Researcher: How does a helix grip a sheet whose greasy side chains lie among acidic groups and exposed backbone? That is the problem this site on the chemotaxis protein CheW poses for a 75-residue minibinder.

The target: MITRQKTPYLIFAIDDRKLAIELEVVEQVFSAVEITPLEGAPETILGLINVHGAIIVVLNVRKKLDLHQRSIELSDQIIMVNVDDRQLGLLVDDVVEVLQTDPQQFEAMVVPDETPSKPSQARQGFESDNTPIELYDLRNFLSEEEEKQLRQALQTAYKNL

The starting binder: MEELIRLIDRQASRMERQGDRVTADQMIRLGDNVRMLSQYVHDNGLEGDEDTMLLLRMFQVRFQILLIRFGRANQ

The predicted pose of the binder on its target:
Amino acid sequence: MITRQKTPYLIFAIDDRKLAIELEVVEQVFSAVEITPLEGAPETILGLINVHGAIIVVLNVRKKLDLHQRSIELSDQIIMVNVDDRQLGLLVDDVVEVLQTDPQQFEAMVVPDETPSKPSQARQGFESDNTPIELYDLRNFLSEEEEKQLRQALQTAYKNL
Amino acid sequence: MEELIRLIDRQASRMERQGDRVTADQMIRLGDNVRMLSQYVHDNGLEGDEDTMLLLRMFQVRFQILLIRFGRANQ
């Protein structure tokens, strides 16, 4: 067995951007299915899906990256992840491939979300075939306010079941 | 691993029957890689090894990507 000098990443696409997440947090990828809207949830939440009886919250990656919003398409894909025992779905345009790369060779990248606040911490990335690939950080996807809104919306939805 | 190999073989056969040789060839090669990993794990007693499980997950996700691509081609 070759020793682990490289870490596998799942590469996905949204518009003309390619992003990477560590494969270790990825549980499953599949074609998009109908997402049930969750009333009262923040805009970074698209809604809920049912995966073999488990209710999974689907994140609006396009909203978080401040990209143009559009309706879900049949070609869209869902990446199921588990981060710190929290299962989430990511709606993306395309799941491209799994690449192995040395995480120590990542370069700092300018964060694309340019709110007029403090500069965001530089994100790491690398280049593949003249295309930059950004490392996407799932651990800080939702703000504390968004977490509160999501919890409240889920409690309301549970009561109406 | 044997369950993944069976799924891969079934899907490769399905892809061949529907005339998608490119995706079928990729699926066949994936199956060969999983067979090699399975033999290596068995020969070295590496069931449950962390690096082995990550490699298996990599092959599972690649299988899923190929299934998605096949489904798109048949829309």

Modeller: All structures and outcomes here are computed, not measured. The binder, which carries every change, meets the target through its third helix.

Researcher: What comes of glutamine in place of Asp51, glutamate in place of Leu55, alanine in place of Arg57 and arginine in place of Ile65?

Modeller: The variant ranks far worse than the start, with no reliable placement. Alanine cannot make Arg57's hydrogen bond to target Glu24's backbone, and arginine may suit Ile65's spot beside target Val95 poorly.

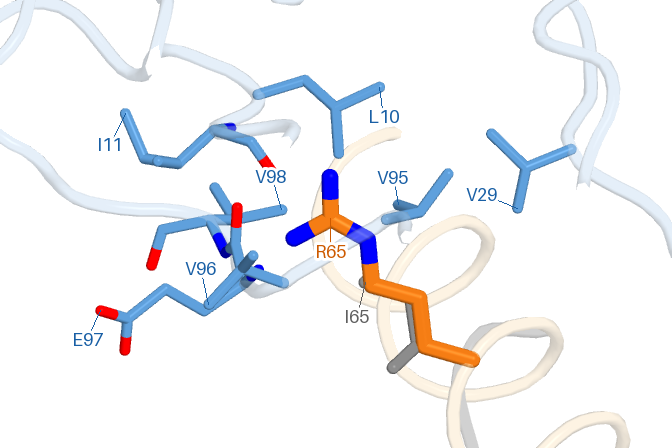
Arginine (orange) in place of Ile65 (gray), overlaid on the earlier pose, with target Val95 and Glu97 (blue). These views use one predicted model apiece and draw its polar contacts as dashes; the text goes by what most predictions agree on, which may be fewer bonds.

Researcher: And isoleucine in place of Leu37, valine in place of Tyr40, lysine in place of Leu54 and leucine in place of Gln64?

Modeller: It scores below the start, and its position is uncertain. Leu54 had rested against target Pro8, while Gln64 had hydrogen-bonded to target Val29's backbone, which leucine's side chain cannot do.

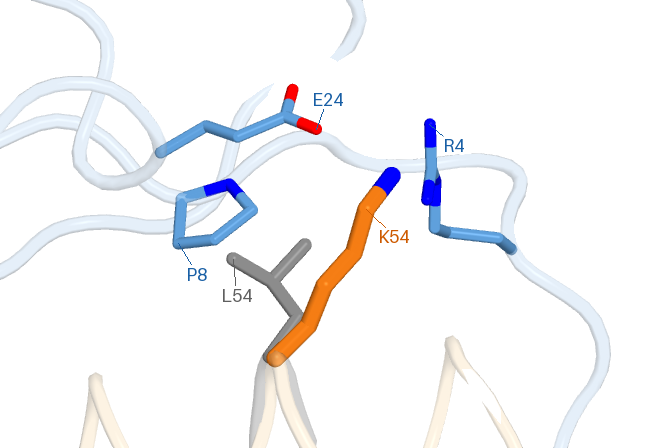
Lysine in place of Leu54, overlaid on the earlier pose, with target Pro8 and Glu24.

Researcher: Phenylalanine in place of Leu37, proline in place of Glu50, tyrosine in place of Met58 and serine in place of Gln64?

Modeller: Predicted affinity is lower, without a settled pose. Removing Glu50 should ease repulsion from target Glu24, but disturbing Gln64, or Met58's fit against target Leu23 and Val98, may cost more.

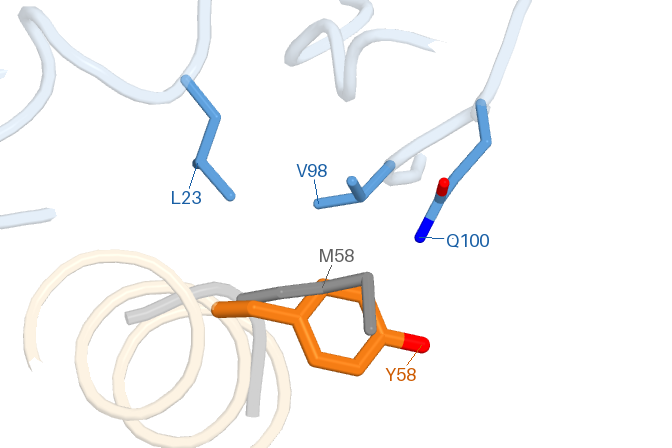
Tyrosine in place of Met58, with target Leu23, Val98 and Gln100.

Researcher: Glutamate in place of Tyr40 and Arg72, glutamine in place of Asp51 and aspartate in place of Leu54?

Modeller: This ranks worse and finds no dependable fit. Arg72 had formed a salt bridge with target Asp94; the new acids could repel that residue and target Glu24.

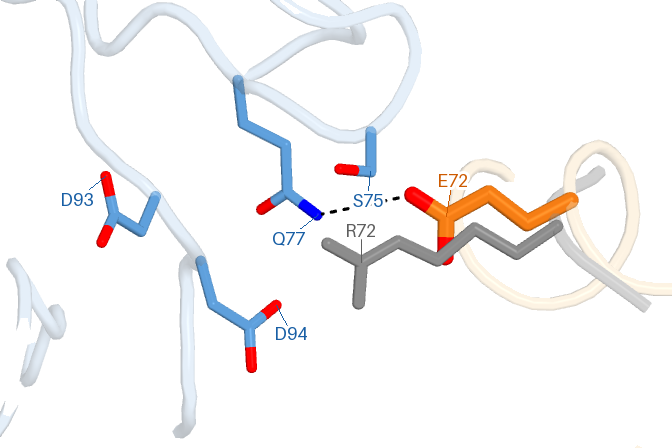
Glutamate in place of Arg72, with target Asp93 and Asp94.

Researcher: Tyrosine in place of Leu55 and Arg72, serine in place of Arg62 and valine in place of Gln64?

Modeller: They are predicted to impair binding greatly. The pose is unclear, but Arg62, Gln64 and Arg72 had all hydrogen-bonded to target backbone, so lost anchoring is plausible.

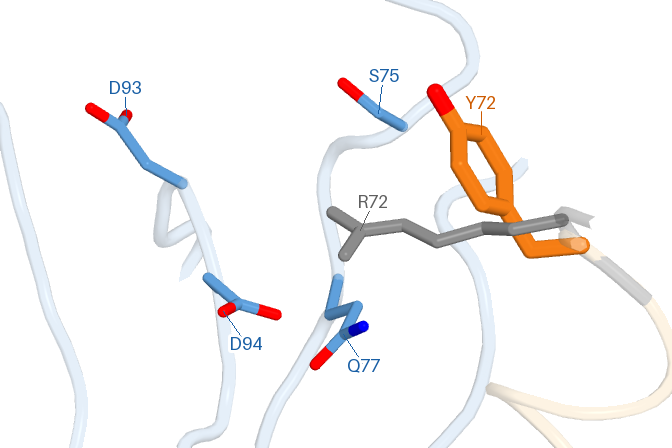
Tyrosine in place of Arg72, with target Ser75 and Asp94.

Researcher: What about lysine in place of Arg57 and arginine in place of Gln60?

Modeller: The pair scores above the start, giving the best design so far. Lys57 still touches target Leu23 and bonds to target Glu24's backbone, adding a hydrogen bond to target Val26's backbone. That may help, though Arg60, without lasting contact, could contribute too.

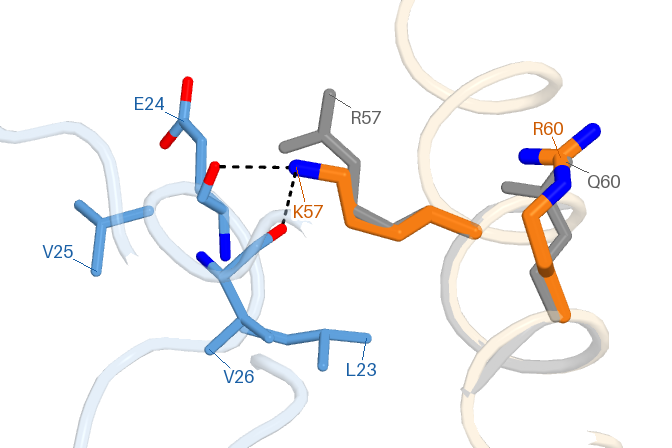
Lysine in place of Arg57 and arginine in place of Gln60, with target Glu24 and Val26.

Researcher: Arginine in place of Leu7, alanine in place of Met36, tyrosine in place of Phe63 and glutamine in place of Arg72?

Modeller: This ranks better, and all are carried forward. Position 72 trades its salt bridge with target Asp94 for a hydrogen bond to target Ser75's backbone. The others make no sustained contact, leaving the cause unclear.

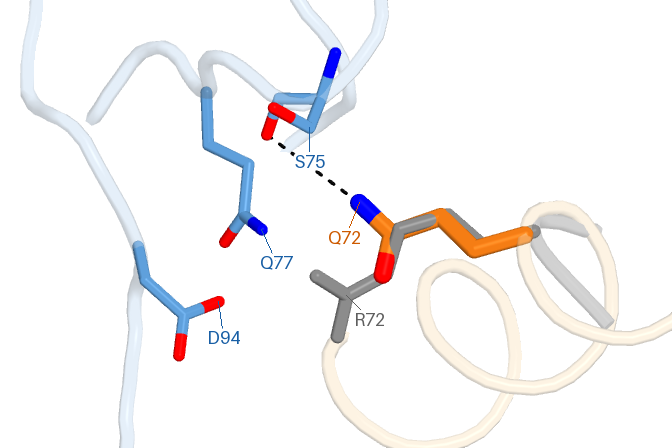
Glutamine in place of Arg72, with target Ser75 and Asp94.

Researcher: Phenylalanine in place of Leu54, methionine in place of Val61, leucine in place of Ile68 and alanine in place of Arg69?

Modeller: It scores far below the best design so far, lacking a credible pose. Val61 had nestled among target Leu23, Val29 and Val98, where methionine may be too long.

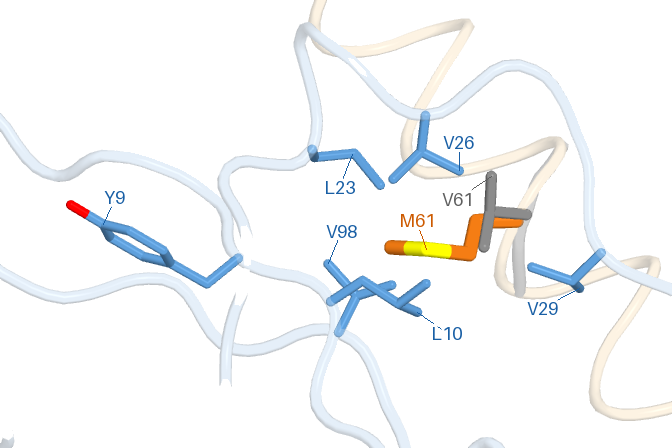
Methionine in place of Val61, overlaid on the earlier pose, with target Leu23, Val29 and Val98.

Researcher: Tyrosine in place of Gln64, phenylalanine in place of Ile65, threonine in place of Ile68 and serine in place of Gln72?

Modeller: Predicted affinity is much lower, and placement is doubtful. The rings may crowd the sheet, while threonine offers less hydrocarbon than Ile68 did to target Val29 and Phe30.

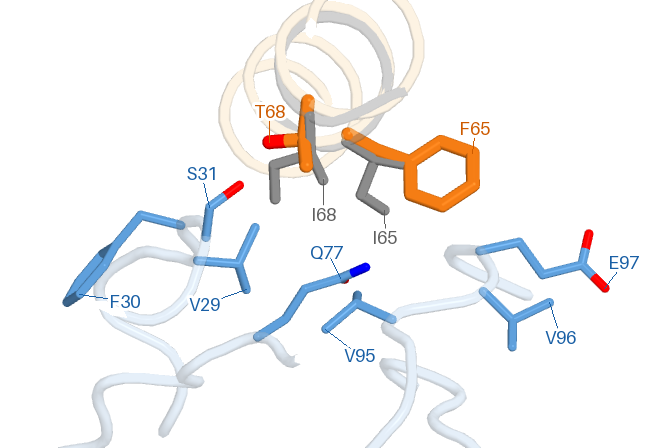
Threonine in place of Ile68 and phenylalanine in place of Ile65, overlaid on the earlier pose, with target Phe30 and Val95.

Researcher: Arginine in place of Lys57, aspartate in place of Ile65, methionine in place of Ile68 and asparagine in place of Gln72?

Modeller: That ranks far worse, with no clear docking. Ile65 had lain against target Val95 and Glu97, where aspartate would probably suffer both burial and repulsion.

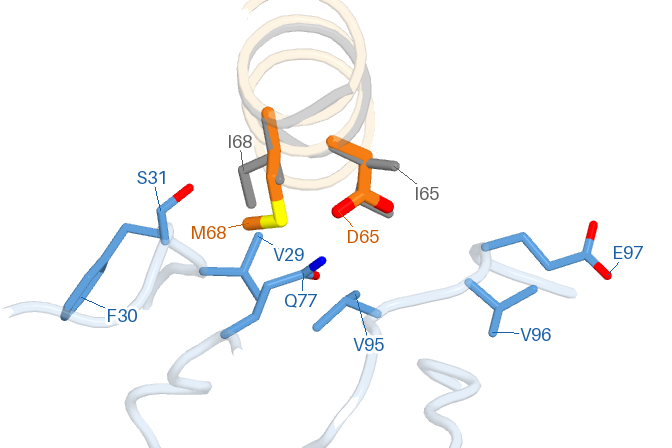
Aspartate in place of Ile65 and methionine in place of Ile68, overlaid on the earlier pose, with target Phe30 and Glu97.

Researcher: Leucine in place of Ala12, threonine in place of Ser13, glutamate in place of Arg29 and tyrosine in place of Arg69?

Modeller: Together they are predicted to improve binding greatly, and are kept. Arg69 had bonded to target Val96's backbone; Tyr69 instead lies against target Asp94, hydrogen-bonding to it and to target Val95's backbone. A ring bearing a hydroxyl plausibly suits this spot, though the other changes, off the interface in the first two helices, may share credit.

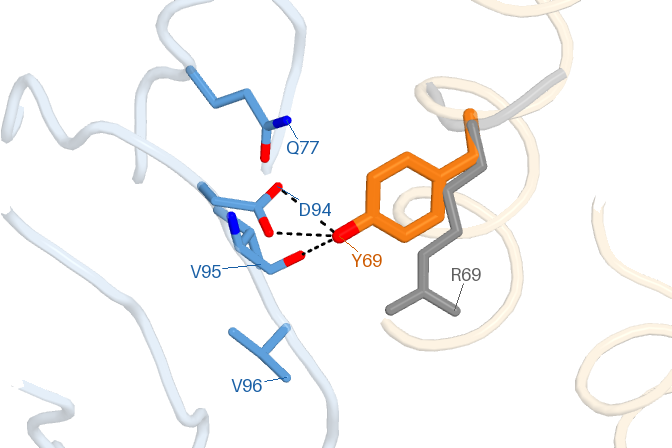
Tyrosine in place of Arg69, with target Asp94 and Val95.

Researcher: And threonine in place of Gln64 with methionine in place of Ile65?

Modeller: The variant scores far below the best design so far. Shorter Thr64 only grazes target Val29, losing the backbone hydrogen bond and contact with target Gln28. Met65 additionally reaches target Val96, but the binder's Val61 loses target Val98.

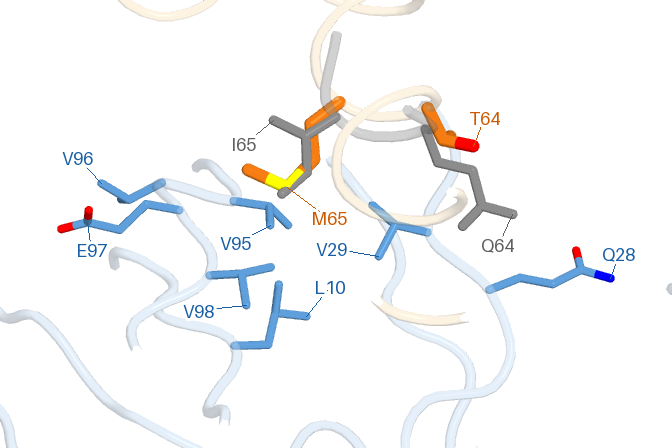
Methionine in place of Ile65 and threonine in place of Gln64, with target Val29 and Val96.

Researcher: Serine in place of Arg60, phenylalanine in place of Val61, isoleucine in place of Gln64 and tyrosine in place of Ile68?

Modeller: It ranks far worse and cannot be placed reliably. Rings may overfill the spaces Val61 and Ile68 occupied around target Val29, and isoleucine lacks Gln64's amide.

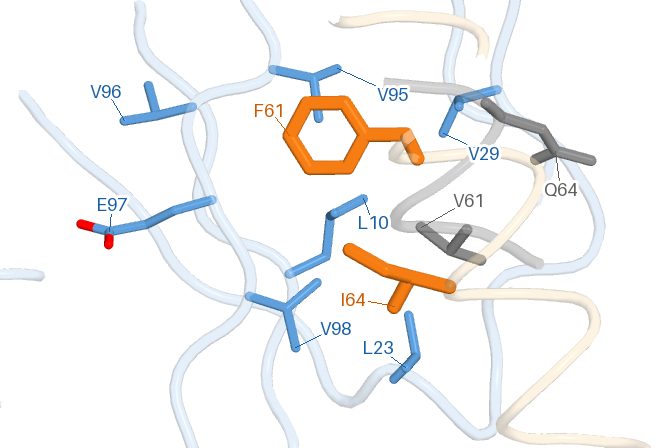
Phenylalanine in place of Val61 and isoleucine in place of Gln64, with target Leu23 and Val29.

Researcher: Phenylalanine in place of Met58, proline in place of Gln64, arginine in place of Tyr69 and aspartate in place of Gln72?

Modeller: Predicted affinity is far lower, with the pose unresolved. Proline probably distorts the binding helix, and the tyrosine that engaged target Asp94 is gone.

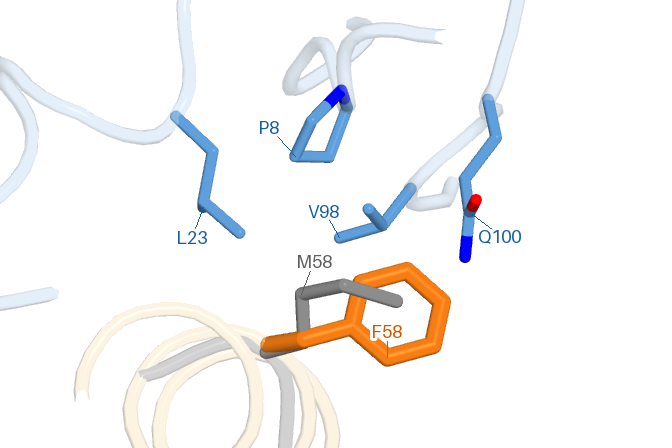
Phenylalanine in place of Met58, with target Pro8 and Leu23.

Researcher: Threonine in place of Val61 and methionine in place of Gln72?

Modeller: This ranks worse. Thr61 retains target Leu23 and Val98 but loses target Val29, while position 72 still only brushes the surface. A hydroxyl likely fits that greasy patch poorly.

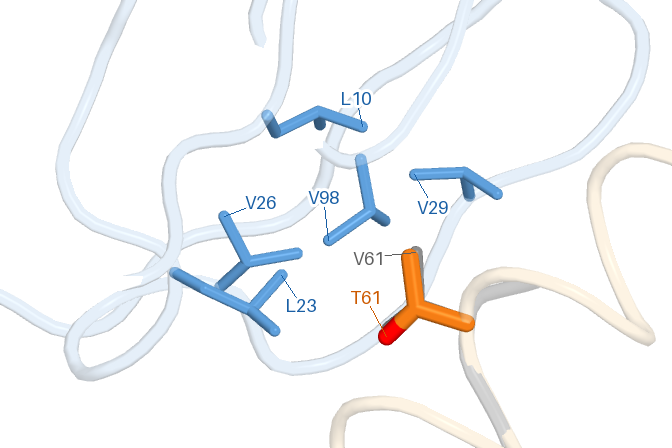
Threonine in place of Val61, with target Leu23, Val29 and Val98.

Researcher: Glutamate in place of Arg21, arginine in place of Lys57, serine in place of Gln64 and histidine in place of Ile68?

Modeller: These are predicted to impair binding severely. Arg57 matches lysine's contacts, but Ser64 loses the bond to target Val29, and His68 leaves target Val29 and Phe30 for target Ser31 and Ser75. Its new hydrogen bonds apparently fail to compensate.

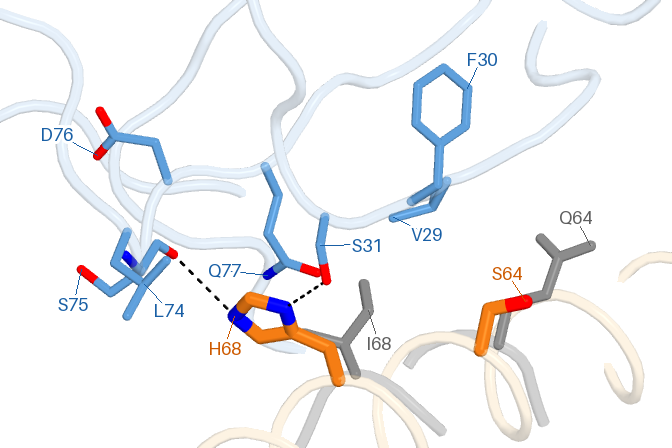
Histidine in place of Ile68 and serine in place of Gln64, with target Val29, Ser31 and Ser75.

Researcher: Which design is best overall?

Modeller: The variant that introduces Tyr69, which ranks far better than the start and has a confidently modelled interface. It also carries Arg7, Leu12, Thr13, Glu29, Ala36, Lys57, Arg60, Tyr63 and Gln72.

Its sequence: MEELIRRIDRQLTRMERQGDRVTADQMIELGDNVRALSQYVHDNGLEGDEDTMLLLKMFRVRYQILLIYFGQANQ

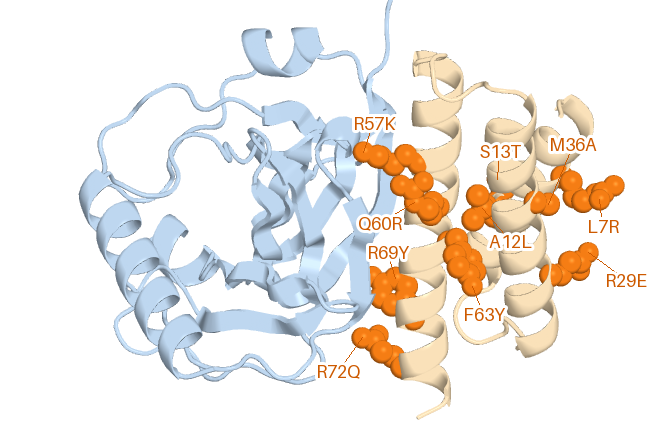
The final complex, target pale blue and binder pale orange, with changed side chains as orange spheres.

Researcher: So what does this target want?

Modeller: The predictions favor a stripe of aliphatic side chains: Leu54 and Met58 by target Pro8, compact Val61 among target Leu23, Val29 and Val98, Ile65 on target Val95, and Ile68 on target Phe30. Alongside it, they favor side chains that reach the target's backbone with hydrogen bonds: Lys57, Gln64 and Tyr69. Every variant replacing Gln64 fares worse, whereas Arg72's salt bridge appears dispensable.

They disfavor rings at binder positions 61, 65 and 68, polarity at 61, charge at 65, and acids facing target Glu24 or Asp94. Because the changes come in groups, each single-position preference remains an inference.